The target is a cytochrome c biogenesis protein from Bacteria, and its sequence reads: MDFKFFKVEIFIPEEYVERLRESLNNIGALTIGGNYDNCMAVSKVTGYWRPLKGANPFNGEEGKLSKAEECKVEFSCKNEILKEVVAVIKRVHPYEVPVINVVPNFIE
The binder is a nanobody, with residues counted sequentially along the chain, and the starting sequence, our first reference, is: QVQLVESGGGLVQAGGSLTLSCVASGRITSNYAMGWFRQAPGKEREFVAAILLSDGSTNYADSVKGRFTISRDDAKNTVYLQMNSLKPEETAVYYCAAGPASPWGIMKEKDFYWGQGTQVTVSS

Predicted complex (target, then binder):
């Protein structure tokens, strides 16, 4: 089954959100219906994690539940540009292996 | 934008103590960790200690546990490293660092905010 549109979901520190918006908009990824660009949603979220054995020691205390605020960014993009969208996200994102969720949109 | 300035380095005899300070200028959000790394001549930089700003959780390299203590003073935007029972092999440049703590990934170490470093020399 081929999908025309995908929901892209990213978690990113707040100070990188505006650069991400600009970079994605520059490749046309944030245009809806041809009449609106810069279209994305930003939510503040609380992330929870508990470092296990072998975790990066800068990222919290092993065995202790940690939480911190971060932003979730969501937008829709066309299949044709998806590879370029993922490349832009990886270039802008400060993390070595950022979490990027790509979910096909059944309707549309 | 954040700038980090370390202080408190110097010469100390083995078994002695030093306190390092790291003052942050600019805004640091509560989702950050602050911490210390050290680099001896000819060696790679290694983790020493970190503290999460969100909840005060601390973590230490195994080699310093029980001897070093990291703490913070939020009113002064300052993180401290109390170093007790110092050993000659702990001679190094100590760097303050800051970066986000997250379940969704690890910031590239090169992209942390880094101080310029403070020299610690432990004589035998």
């Amino acid at each position: 089954m081929d999908f025309k549109f995908f929901k892209v979901e990213i978690f990113i520190p707040e100070e990188y959100v505006e650069r991400l918006r600009e970079s994605l908009n520059n490749i046309g990824a944030l245009t809806i219906g041809g009449n609106y660009d810069n279209c994305m949603a930003v939510s503040k979220v609380t992330g929870y994690w508990r470092p296990l054995k072998g975790a990066n020691p800068f990222n919290g205390e092993e065995g202790k539940l940690s939480k911190a605020e971060e932003c979730k960014v969501e937008f829709s993009c066309k299949n044709e540009i998806l590879k370029e969208v993922v490349a832009v996200i990886k270039r802008v994102h400060p993390y070595e292996v950022p979490v990027i969720n790509v979910v096909p949109n059944f309707i549309e | 934008q954040v700038q980090l300035v370390e202080s408190g380095g110097g010469l100390v005899q083995a078994g002695g103590s030093l306190t390092l300070s790291c003052v942050a200028s600019g805004r640091i959000t509560s989702n950050y960790a602050m911490g210390w790394f050290r680099q001896a001549p000819g060696k790679e930089r290694e983790f020493v200690a970190a503290i999460l700003l969100s909840d005060g959780s601390t973590n230490y390299a195994d080699s310093v546990k029980g001897r070093f203590t990291i703490s913070r003073d939020d009113a002064k935007n300052t993180v401290y490293l109390q170093m007790n029972s110092l050993k000659p092999e702990e001679t190094a440049v100590y760097y303050c660092a800051a970066g986000p703590a997250s379940p969704w990934g690890i910031m590239k170490e090169k992209d942390f905010y880094w101080g310029q470093g403070t020299q610690v020399t432990v004589s035998s």
Everything that follows, structures and binding outcomes alike, is computed from predicted interfaces; nothing has been measured.

The first variant carries two mutations, alanine 50 to tyrosine in CDR2 and tryptophan 104 to tyrosine in CDR3, and the result is a large predicted loss. In the reference, the binder's Ala50 is a small residue resting against the target's Phe58. Trp104 lies across a broad patch made of the target's Phe11, Val45, Gly47, Glu70 and Val99. The model places neither new tyrosine with any confidence, so there are no new contacts to read. One plausible reason is size at position 50, where a large ring replaces a single methyl group, but the pair can't be separated here. The reference stays as it was.

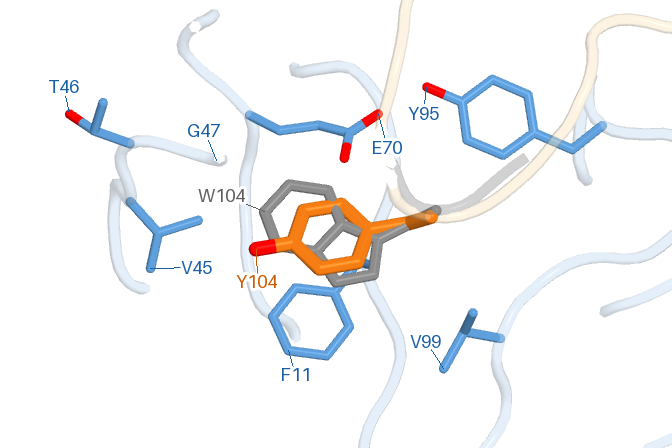
Close-up of tryptophan 104 to tyrosine, with the old side chain in gray, the new one in orange and target residues including Phe11, Val45, Gly47, Glu70 and Val99 in blue. The close-ups each come from a single predicted structure, whose polar contacts are dashed; the text follows the consensus of the predictions, so the two can differ.

Next come tyrosine 32 to isoleucine in CDR1 and serine 102 to tyrosine in CDR3. Together they bring a predicted loss. Tyr32 starts out hydrogen-bonded to the target's Glu15 and packed against it. Ser102 is busier: its backbone hydrogen-bonds to the target's Asn59, and its side chain reaches Glu70 and Tyr95. Neither replacement settles into a reliable position. Isoleucine has no polar group to offer Glu15, which may account for part of the loss. We keep the same reference.

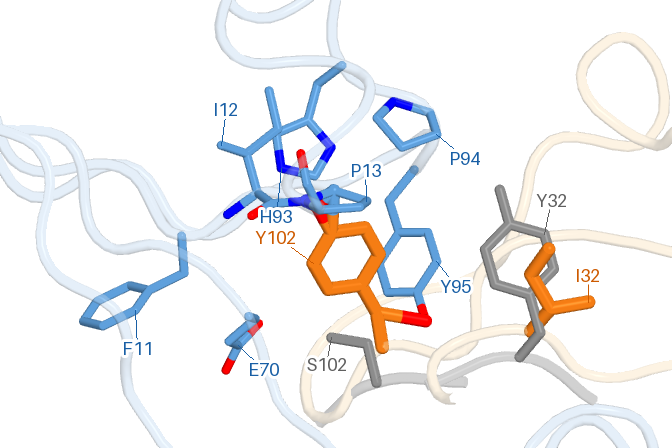
Close-up of serine 102 to tyrosine and tyrosine 32 to isoleucine, with target residues including Pro13, Glu70 and Tyr95 drawn.

Now a single mutation, tryptophan 104 to phenylalanine, and the prediction hardly moves: the variant ranks about level with the reference. The phenylalanine still packs on the target's Phe11, Gly47, Glu70 and Val99, and gives up only Val45. The backbone at 104 now pairs with the backbone of Val99, while Met107, further along the loop, lets go of the target's Tyr16. Phenylalanine is also aromatic and nonpolar, which probably explains why it can stand in for tryptophan on this largely greasy patch. With no gain to carry forward, tryptophan stays.

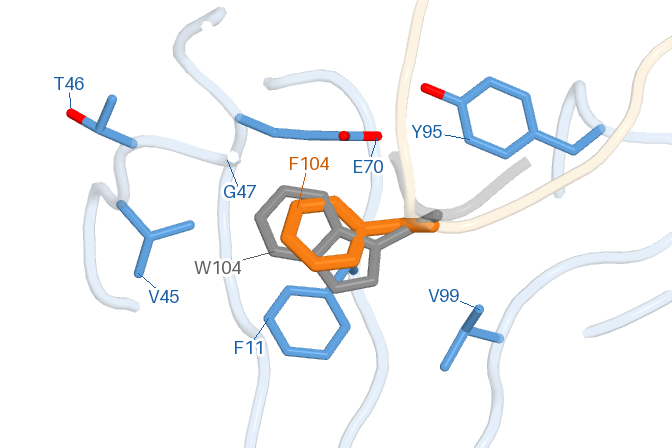
Close-up of tryptophan 104 to phenylalanine, with target residues including Phe11, Val45, Gly47, Glu70 and Val99 drawn.

Serine 102 to lysine arrives together with proline 103 to tyrosine, both in CDR3, and here the predicted loss is large. We have met Ser102 and its hydrogen bonds. Its neighbor Pro103 packs on the target's Gly47, Tyr48 and Trp49. In the variant, neither side chain has a dependable placement. Lysine's positive charge ought to suit the target's Glu70, so charge alone doesn't explain this; two much larger side chains, side by side, may simply not fit. The reference is unchanged.

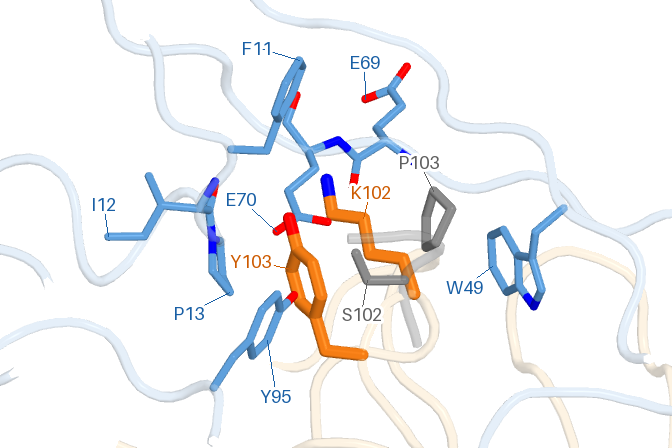
Close-up of serine 102 to lysine and proline 103 to tyrosine, the variant laid onto the earlier design's pose, with target residues including Trp49, Glu70 and Tyr95 drawn.

The following variant pairs alanine 33 to leucine, in CDR1, with methionine 107 to alanine, in CDR3. It shows a predicted loss. Ala33 touches the target's Phe58, while Met107 covers Tyr16, Pro94 and Tyr95. The model is unsure where either new residue goes. Cutting methionine down to alanine removes most of a nonpolar side chain, and that lost surface may matter, though the leucine could be equally to blame. Neither mutation is kept.

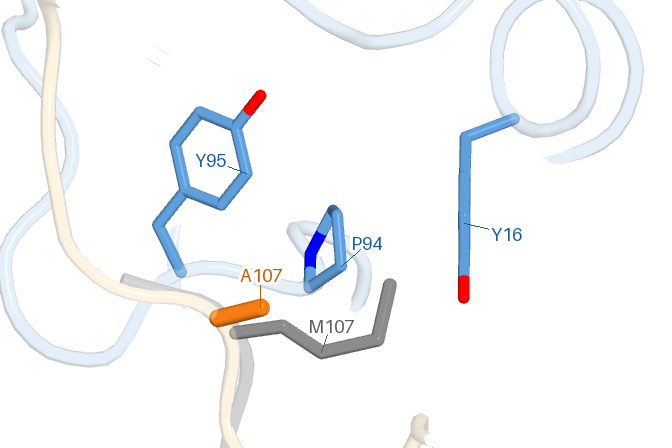
Close-up of methionine 107 to alanine, with target residues Tyr16, Pro94 and Tyr95 drawn.

Alanine 33 to leucine returns, this time beside proline 103 to tyrosine, and again we see a predicted loss. The starting contacts are familiar: Ala33 on the target's Phe58, Pro103 on Gly47, Tyr48 and Trp49. Once more the new side chains have no trustworthy position. Both mutations add bulk where a compact residue already makes contact, which is a possible cause. Each has now appeared twice, but always in company, so neither can be charged with the loss by itself. The reference holds.

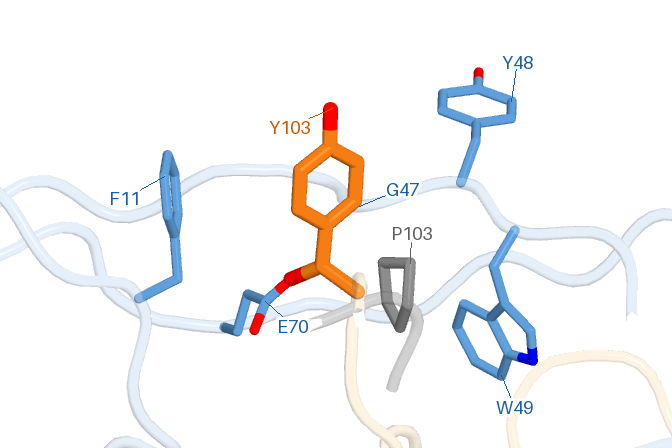
Close-up of proline 103 to tyrosine, with target residues including Gly47, Tyr48, Trp49 and Glu70 drawn.

We move to CDR2, with serine 57 to asparagine and threonine 58 to asparagine. This pair gives a predicted gain, and both mutations go into the new reference. Ser57 begins with a hydrogen bond to the target's Lys64 and some packing on it. Asn57 keeps the packing, gives up that hydrogen bond, and makes two others, to the backbone of Leu65 and to Ser66. At 58, where threonine has only a glancing contact with Glu61, the asparagine's backbone now hydrogen-bonds to that residue. Nearby, the binder's Asp55 also picks up Ser66. There are costs, including the hydrogen bond from Asn31 to the backbone of Glu69. Asparagine's longer polar side chain at 57 probably helps it reach this polar stretch, but the two mutations share the credit.

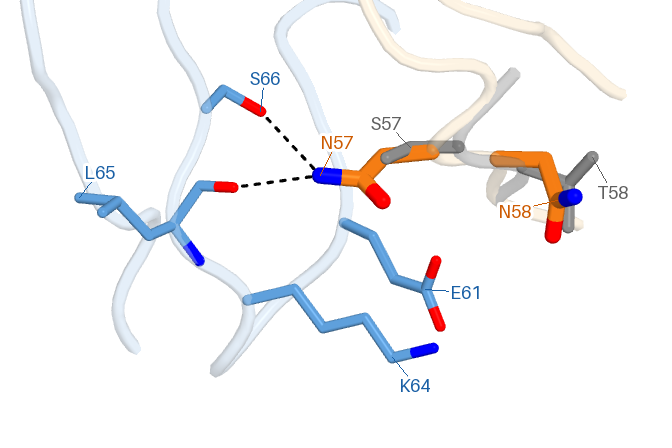
Close-up of serine 57 to asparagine and threonine 58 to asparagine, with target residues Glu61, Lys64, Leu65 and Ser66 drawn.

Against that new reference, serine 102 to aspartate stands alone, and it is a predicted loss. The aspartate keeps the backbone hydrogen bond to the target's Asn59 and the side-chain bond to Tyr95, and it adds packing on Trp49. What changes is Glu70: the serine hydrogen-bonds to it, whereas the aspartate sets a second negative charge close by. That repulsion is the likeliest reason for the loss. Serine stays at 102.

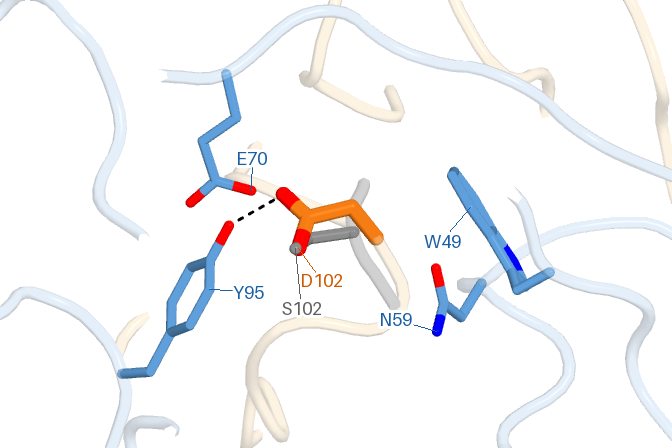
Close-up of serine 102 to aspartate, with target residues Trp49, Asn59, Glu70 and Tyr95 drawn.

Another single mutation follows, glycine 99 to tryptophan, near the start of CDR3. It yields a predicted gain and becomes part of the reference. Glycine has no side chain, and at 99 it makes only slight contact with the target's Phe58. The tryptophan packs on that phenylalanine and also hydrogen-bonds to its backbone. Ala33 loses its own touch on Phe58 in the process. A large aromatic surface against an exposed aromatic residue is a sensible match, and because nothing else changes, the gain belongs to this mutation.

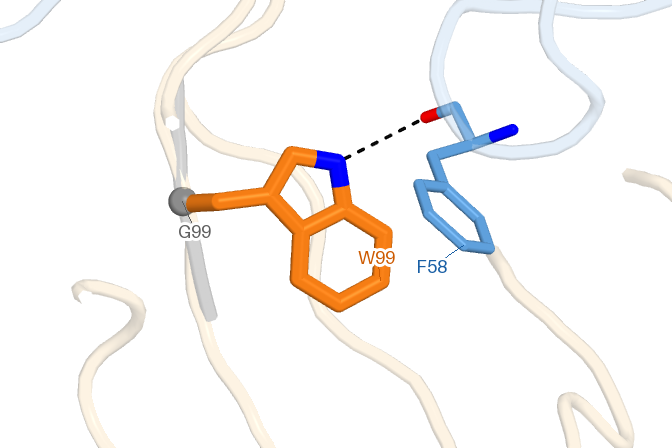
Close-up of glycine 99 to tryptophan, with target residue Phe58 drawn.

Serine 54 to asparagine in CDR2 comes with proline 100 to valine in CDR3, and the pair brings a further predicted gain. Both are carried forward. Oddly, the direct contacts don't explain it. Asn54 keeps the hydrogen bond to the backbone of the target's Lys67 but drops the packing on Ala68. Val100 still packs on Pro13 but leaves Tyr95. The additions lie elsewhere in CDR3: Ile106 now packs on Phe58 and Asn59, and the side chain of Lys108 hydrogen-bonds to the backbone of His93. The gain may come through those neighbors, and we can't say which mutation is responsible.

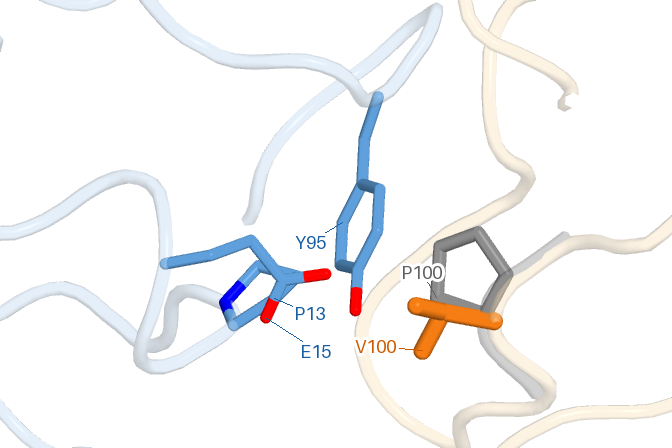
Close-up of proline 100 to valine, with target residues Pro13, Glu15 and Tyr95 drawn.

With the reference updated, we look at aspartate 55 to glycine and tryptophan 104 to aspartate. The predicted loss is large. Asp55 hydrogen-bonds to the target's Ser66, and glycine has no side chain to do so. Trp104 covers its patch around Phe11, Val45 and Val99, with Glu70 at hand. Neither new residue is placed with confidence. Putting a small, negatively charged group where a large nonpolar ring sat, and near a glutamate, is a likely contributor. The reference is kept.

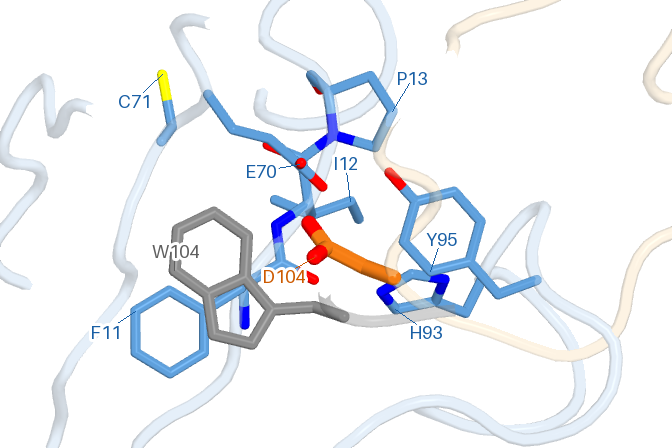
Close-up of tryptophan 104 to aspartate, the variant laid onto the earlier design's pose, with target residues including Phe11, Glu70 and Tyr95 drawn.

Asparagine 31 to tyrosine, in CDR1, and lysine 108 to glutamine, in CDR3, also end in a large predicted loss. Asn31 hydrogen-bonds to the backbone of the target's Glu69; the tyrosine instead packs on Ala68 and Glu69, and the neighboring Tyr32 no longer packs on Glu15. At 108, the backbone pairing with Pro94 survives, as does packing on Tyr95 and Glu96, but the side-chain hydrogen bond to the backbone of His93 disappears. Glutamine also lacks lysine's positive charge, which should be welcome near Glu96. The two effects remain tangled, and neither mutation is adopted.

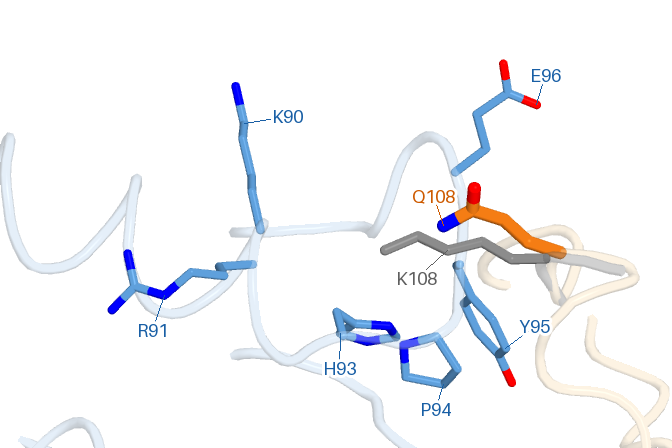
Close-up of lysine 108 to glutamine, with target residues including His93, Pro94, Tyr95 and Glu96 drawn.

Asparagine 58, one of the residues brought in earlier, changes to tyrosine, while alanine 101 in CDR3 changes to glycine. Again the predicted loss is large. Tyr58 keeps the backbone hydrogen bond to the target's Glu61 and even packs on it. Gly101, however, only grazes Trp49, where the alanine packs properly. Ala50 also comes away from Phe58, and Ile106 from Asn59. Losing alanine's methyl group may weaken the hold on Trp49, though that seems a small change for so large a loss. The reference remains in place.

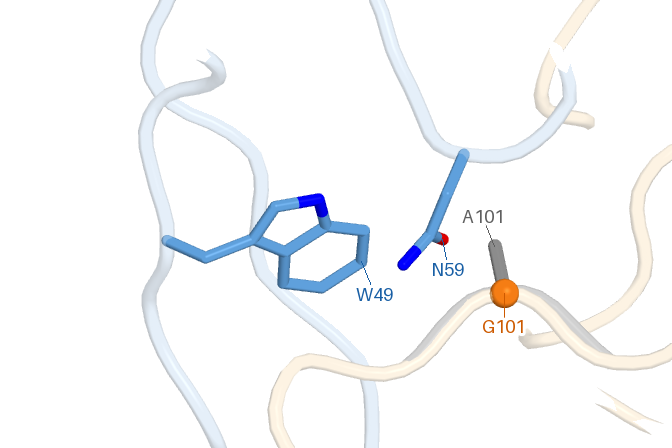
Close-up of alanine 101 to glycine, with target residues Trp49 and Asn59 drawn.

Glycine 105 to histidine is a lone mutation in CDR3, and it produces a large predicted loss. The glycine sits close to the target's Asn59, Tyr95 and Val97 without doing much to any of them. The histidine has no confident placement. The likely problem is room: a ring has to go where there was no side chain at all. Glycine stays.

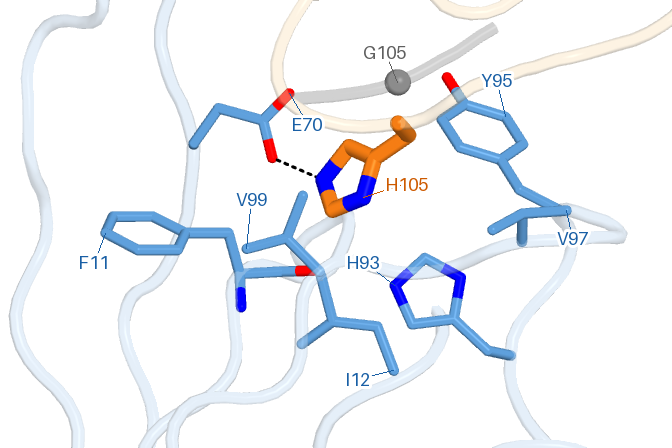
Close-up of glycine 105 to histidine, with target residues including Glu70, Tyr95, Val97 and Val99 drawn.

Back at 108, lysine to arginine on its own makes next to no difference in the prediction. The arginine keeps the hydrogen bond to the backbone of His93 and adds one to the backbone of Tyr95. The backbone pairing with Pro94 holds, and so does packing on Pro94 and Glu96, while packing on Tyr95 goes. Both residues are long and positively charged, so it is reasonable that they do much the same job. The reference keeps its lysine.

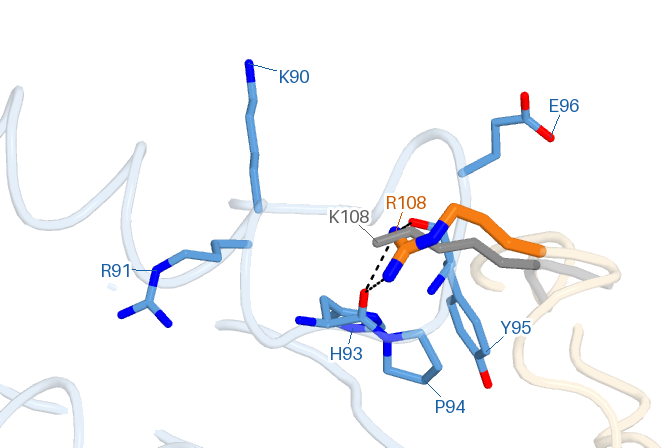
Close-up of lysine 108 to arginine, with target residues including His93, Pro94, Tyr95 and Glu96 drawn.

Tryptophan 99 to asparagine joins serine 102 to arginine, and the predicted loss is large. Trp99 is the residue that packs on the target's Phe58 and bonds to its backbone; Ser102 holds Asn59, Glu70 and Tyr95. The model finds no convincing position for either replacement. Asparagine cannot offer Phe58 an aromatic surface, which probably hurts, but the bulky arginine may hurt too. Neither is carried on.

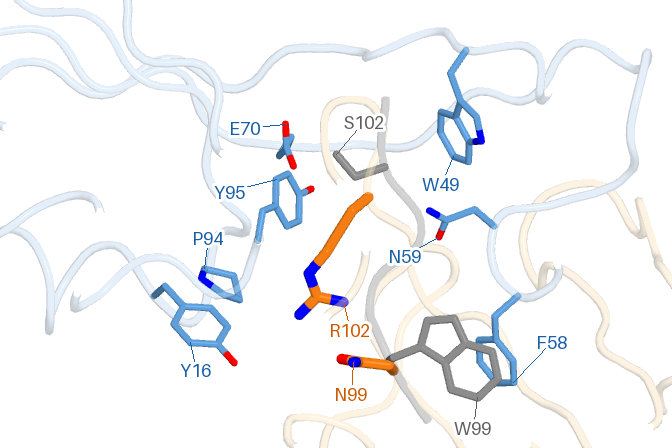
Close-up of serine 102 to arginine and tryptophan 99 to asparagine, with target residues including Phe58, Asn59, Glu70 and Tyr95 drawn.

Next, aspartate 55 to tyrosine and proline 103 to isoleucine: once more, a large predicted loss. The tyrosine trades the hydrogen bond with the target's Ser66 for one with Lys67, and packs on Lys67 as well. The isoleucine holds on to Trp49 but leaves Gly47. Around them, Ala50 loses Phe58 and Leu52 loses Trp49. Replacing aspartate also removes a negative charge beside a lysine, a possible factor, yet the contacts alone don't account for the size of the drop. The reference stands.

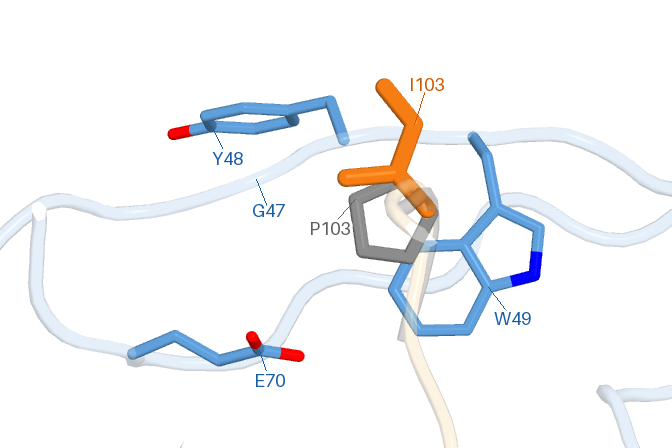
Close-up of proline 103 to isoleucine, with target residues Gly47, Tyr48, Trp49 and Glu70 drawn.

Alanine 101 to valine, by itself, is a predicted loss. The valine still packs on the target's Trp49, so the direct contact survives. The surroundings do less well: Ala50 leaves Phe58, Leu52 leaves Trp49, and Asp55 loses its hydrogen bond to Ser66. Valine is bulkier than alanine, and the extra size may disturb these neighbors. Alanine remains.

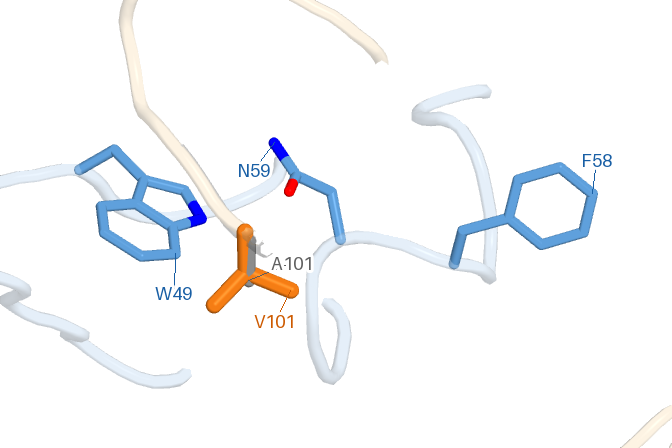
Close-up of alanine 101 to valine, with target residues Trp49, Phe58 and Asn59 drawn.

Tryptophan 99 to phenylalanine appears with tryptophan 104 to tyrosine, and the pair shows a predicted loss. Phe99 still packs on the target's Phe58 but cannot make the side-chain hydrogen bond to its backbone. Tyr104 keeps Phe11, Gly47, Glu70 and Val99, and loses Val45. Elsewhere, Lys108 gains a hydrogen bond to the backbone of Lys90. The missing hydrogen bond at 99 is a fair suspect, though the tyrosine may contribute. Both tryptophans stay in the reference.

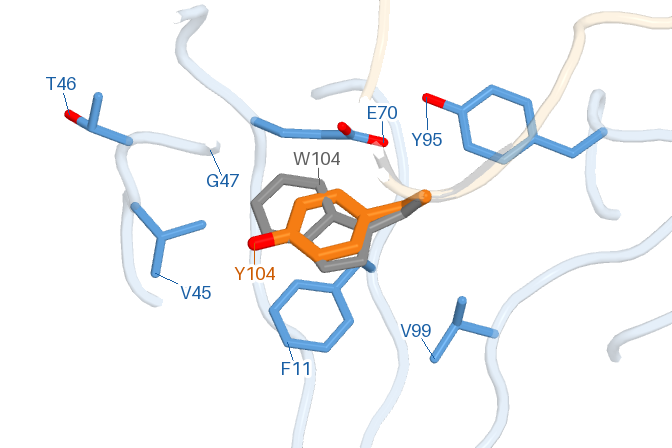
Close-up of tryptophan 104 to tyrosine, with target residues including Phe11, Val45, Gly47, Glu70 and Val99 drawn.

So the overall best is the reference we have been carrying, with asparagine at 54, 57 and 58, tryptophan at 99 and valine at 100. It represents a large predicted gain over the start, although the model is only moderately confident in its interface. The sequence is: QVQLVESGGGLVQAGGSLTLSCVASGRITSNYAMGWFRQAPGKEREFVAAILLNDGNNNYADSVKGRFTISRDDAKNTVYLQMNSLKPEETAVYYCAAWVASPWGIMKEKDFYWGQGTQVTVSS

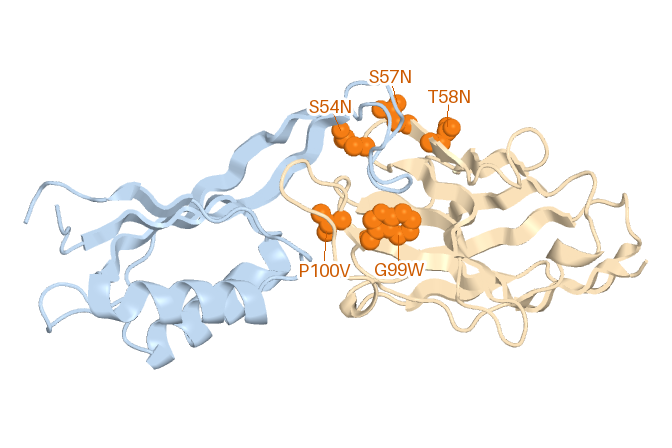
The whole final complex, with the target in pale blue, the binder in pale orange, and the side chains that differ from the start shown as orange spheres.

What, then, does this target want from a binder? The predictions favor a large aromatic residue at 99, ideally tryptophan, against the target's Phe58. At 104 they favor a broad, nonpolar aromatic over Phe11 and Val99: tryptophan and phenylalanine come out about equal, while tyrosine and aspartate appear only in losing pairs. Position 108 wants a long, positive side chain near Glu96, and lysine or arginine will do.

Small residues matter just as much. Serine suits 102, where aspartate brings unwelcome negative charge near Glu70 and larger residues fare badly in combination. Alanine suits 101 and glycine suits 105. Proline at 103 and alanine at 33 are also best left alone, though their replacements were never tested singly.

In CDR2, asparagines at 57 and 58 suit the polar stretch from Glu61 to Ser66, as a pair. Asparagine 54 and valine 100 are likewise favored only together, and aspartate 55 looks worth keeping, with the same caution. Above all, the predictions advise against adding bulk where the loop already sits close, and against adding negative charge beside Glu70.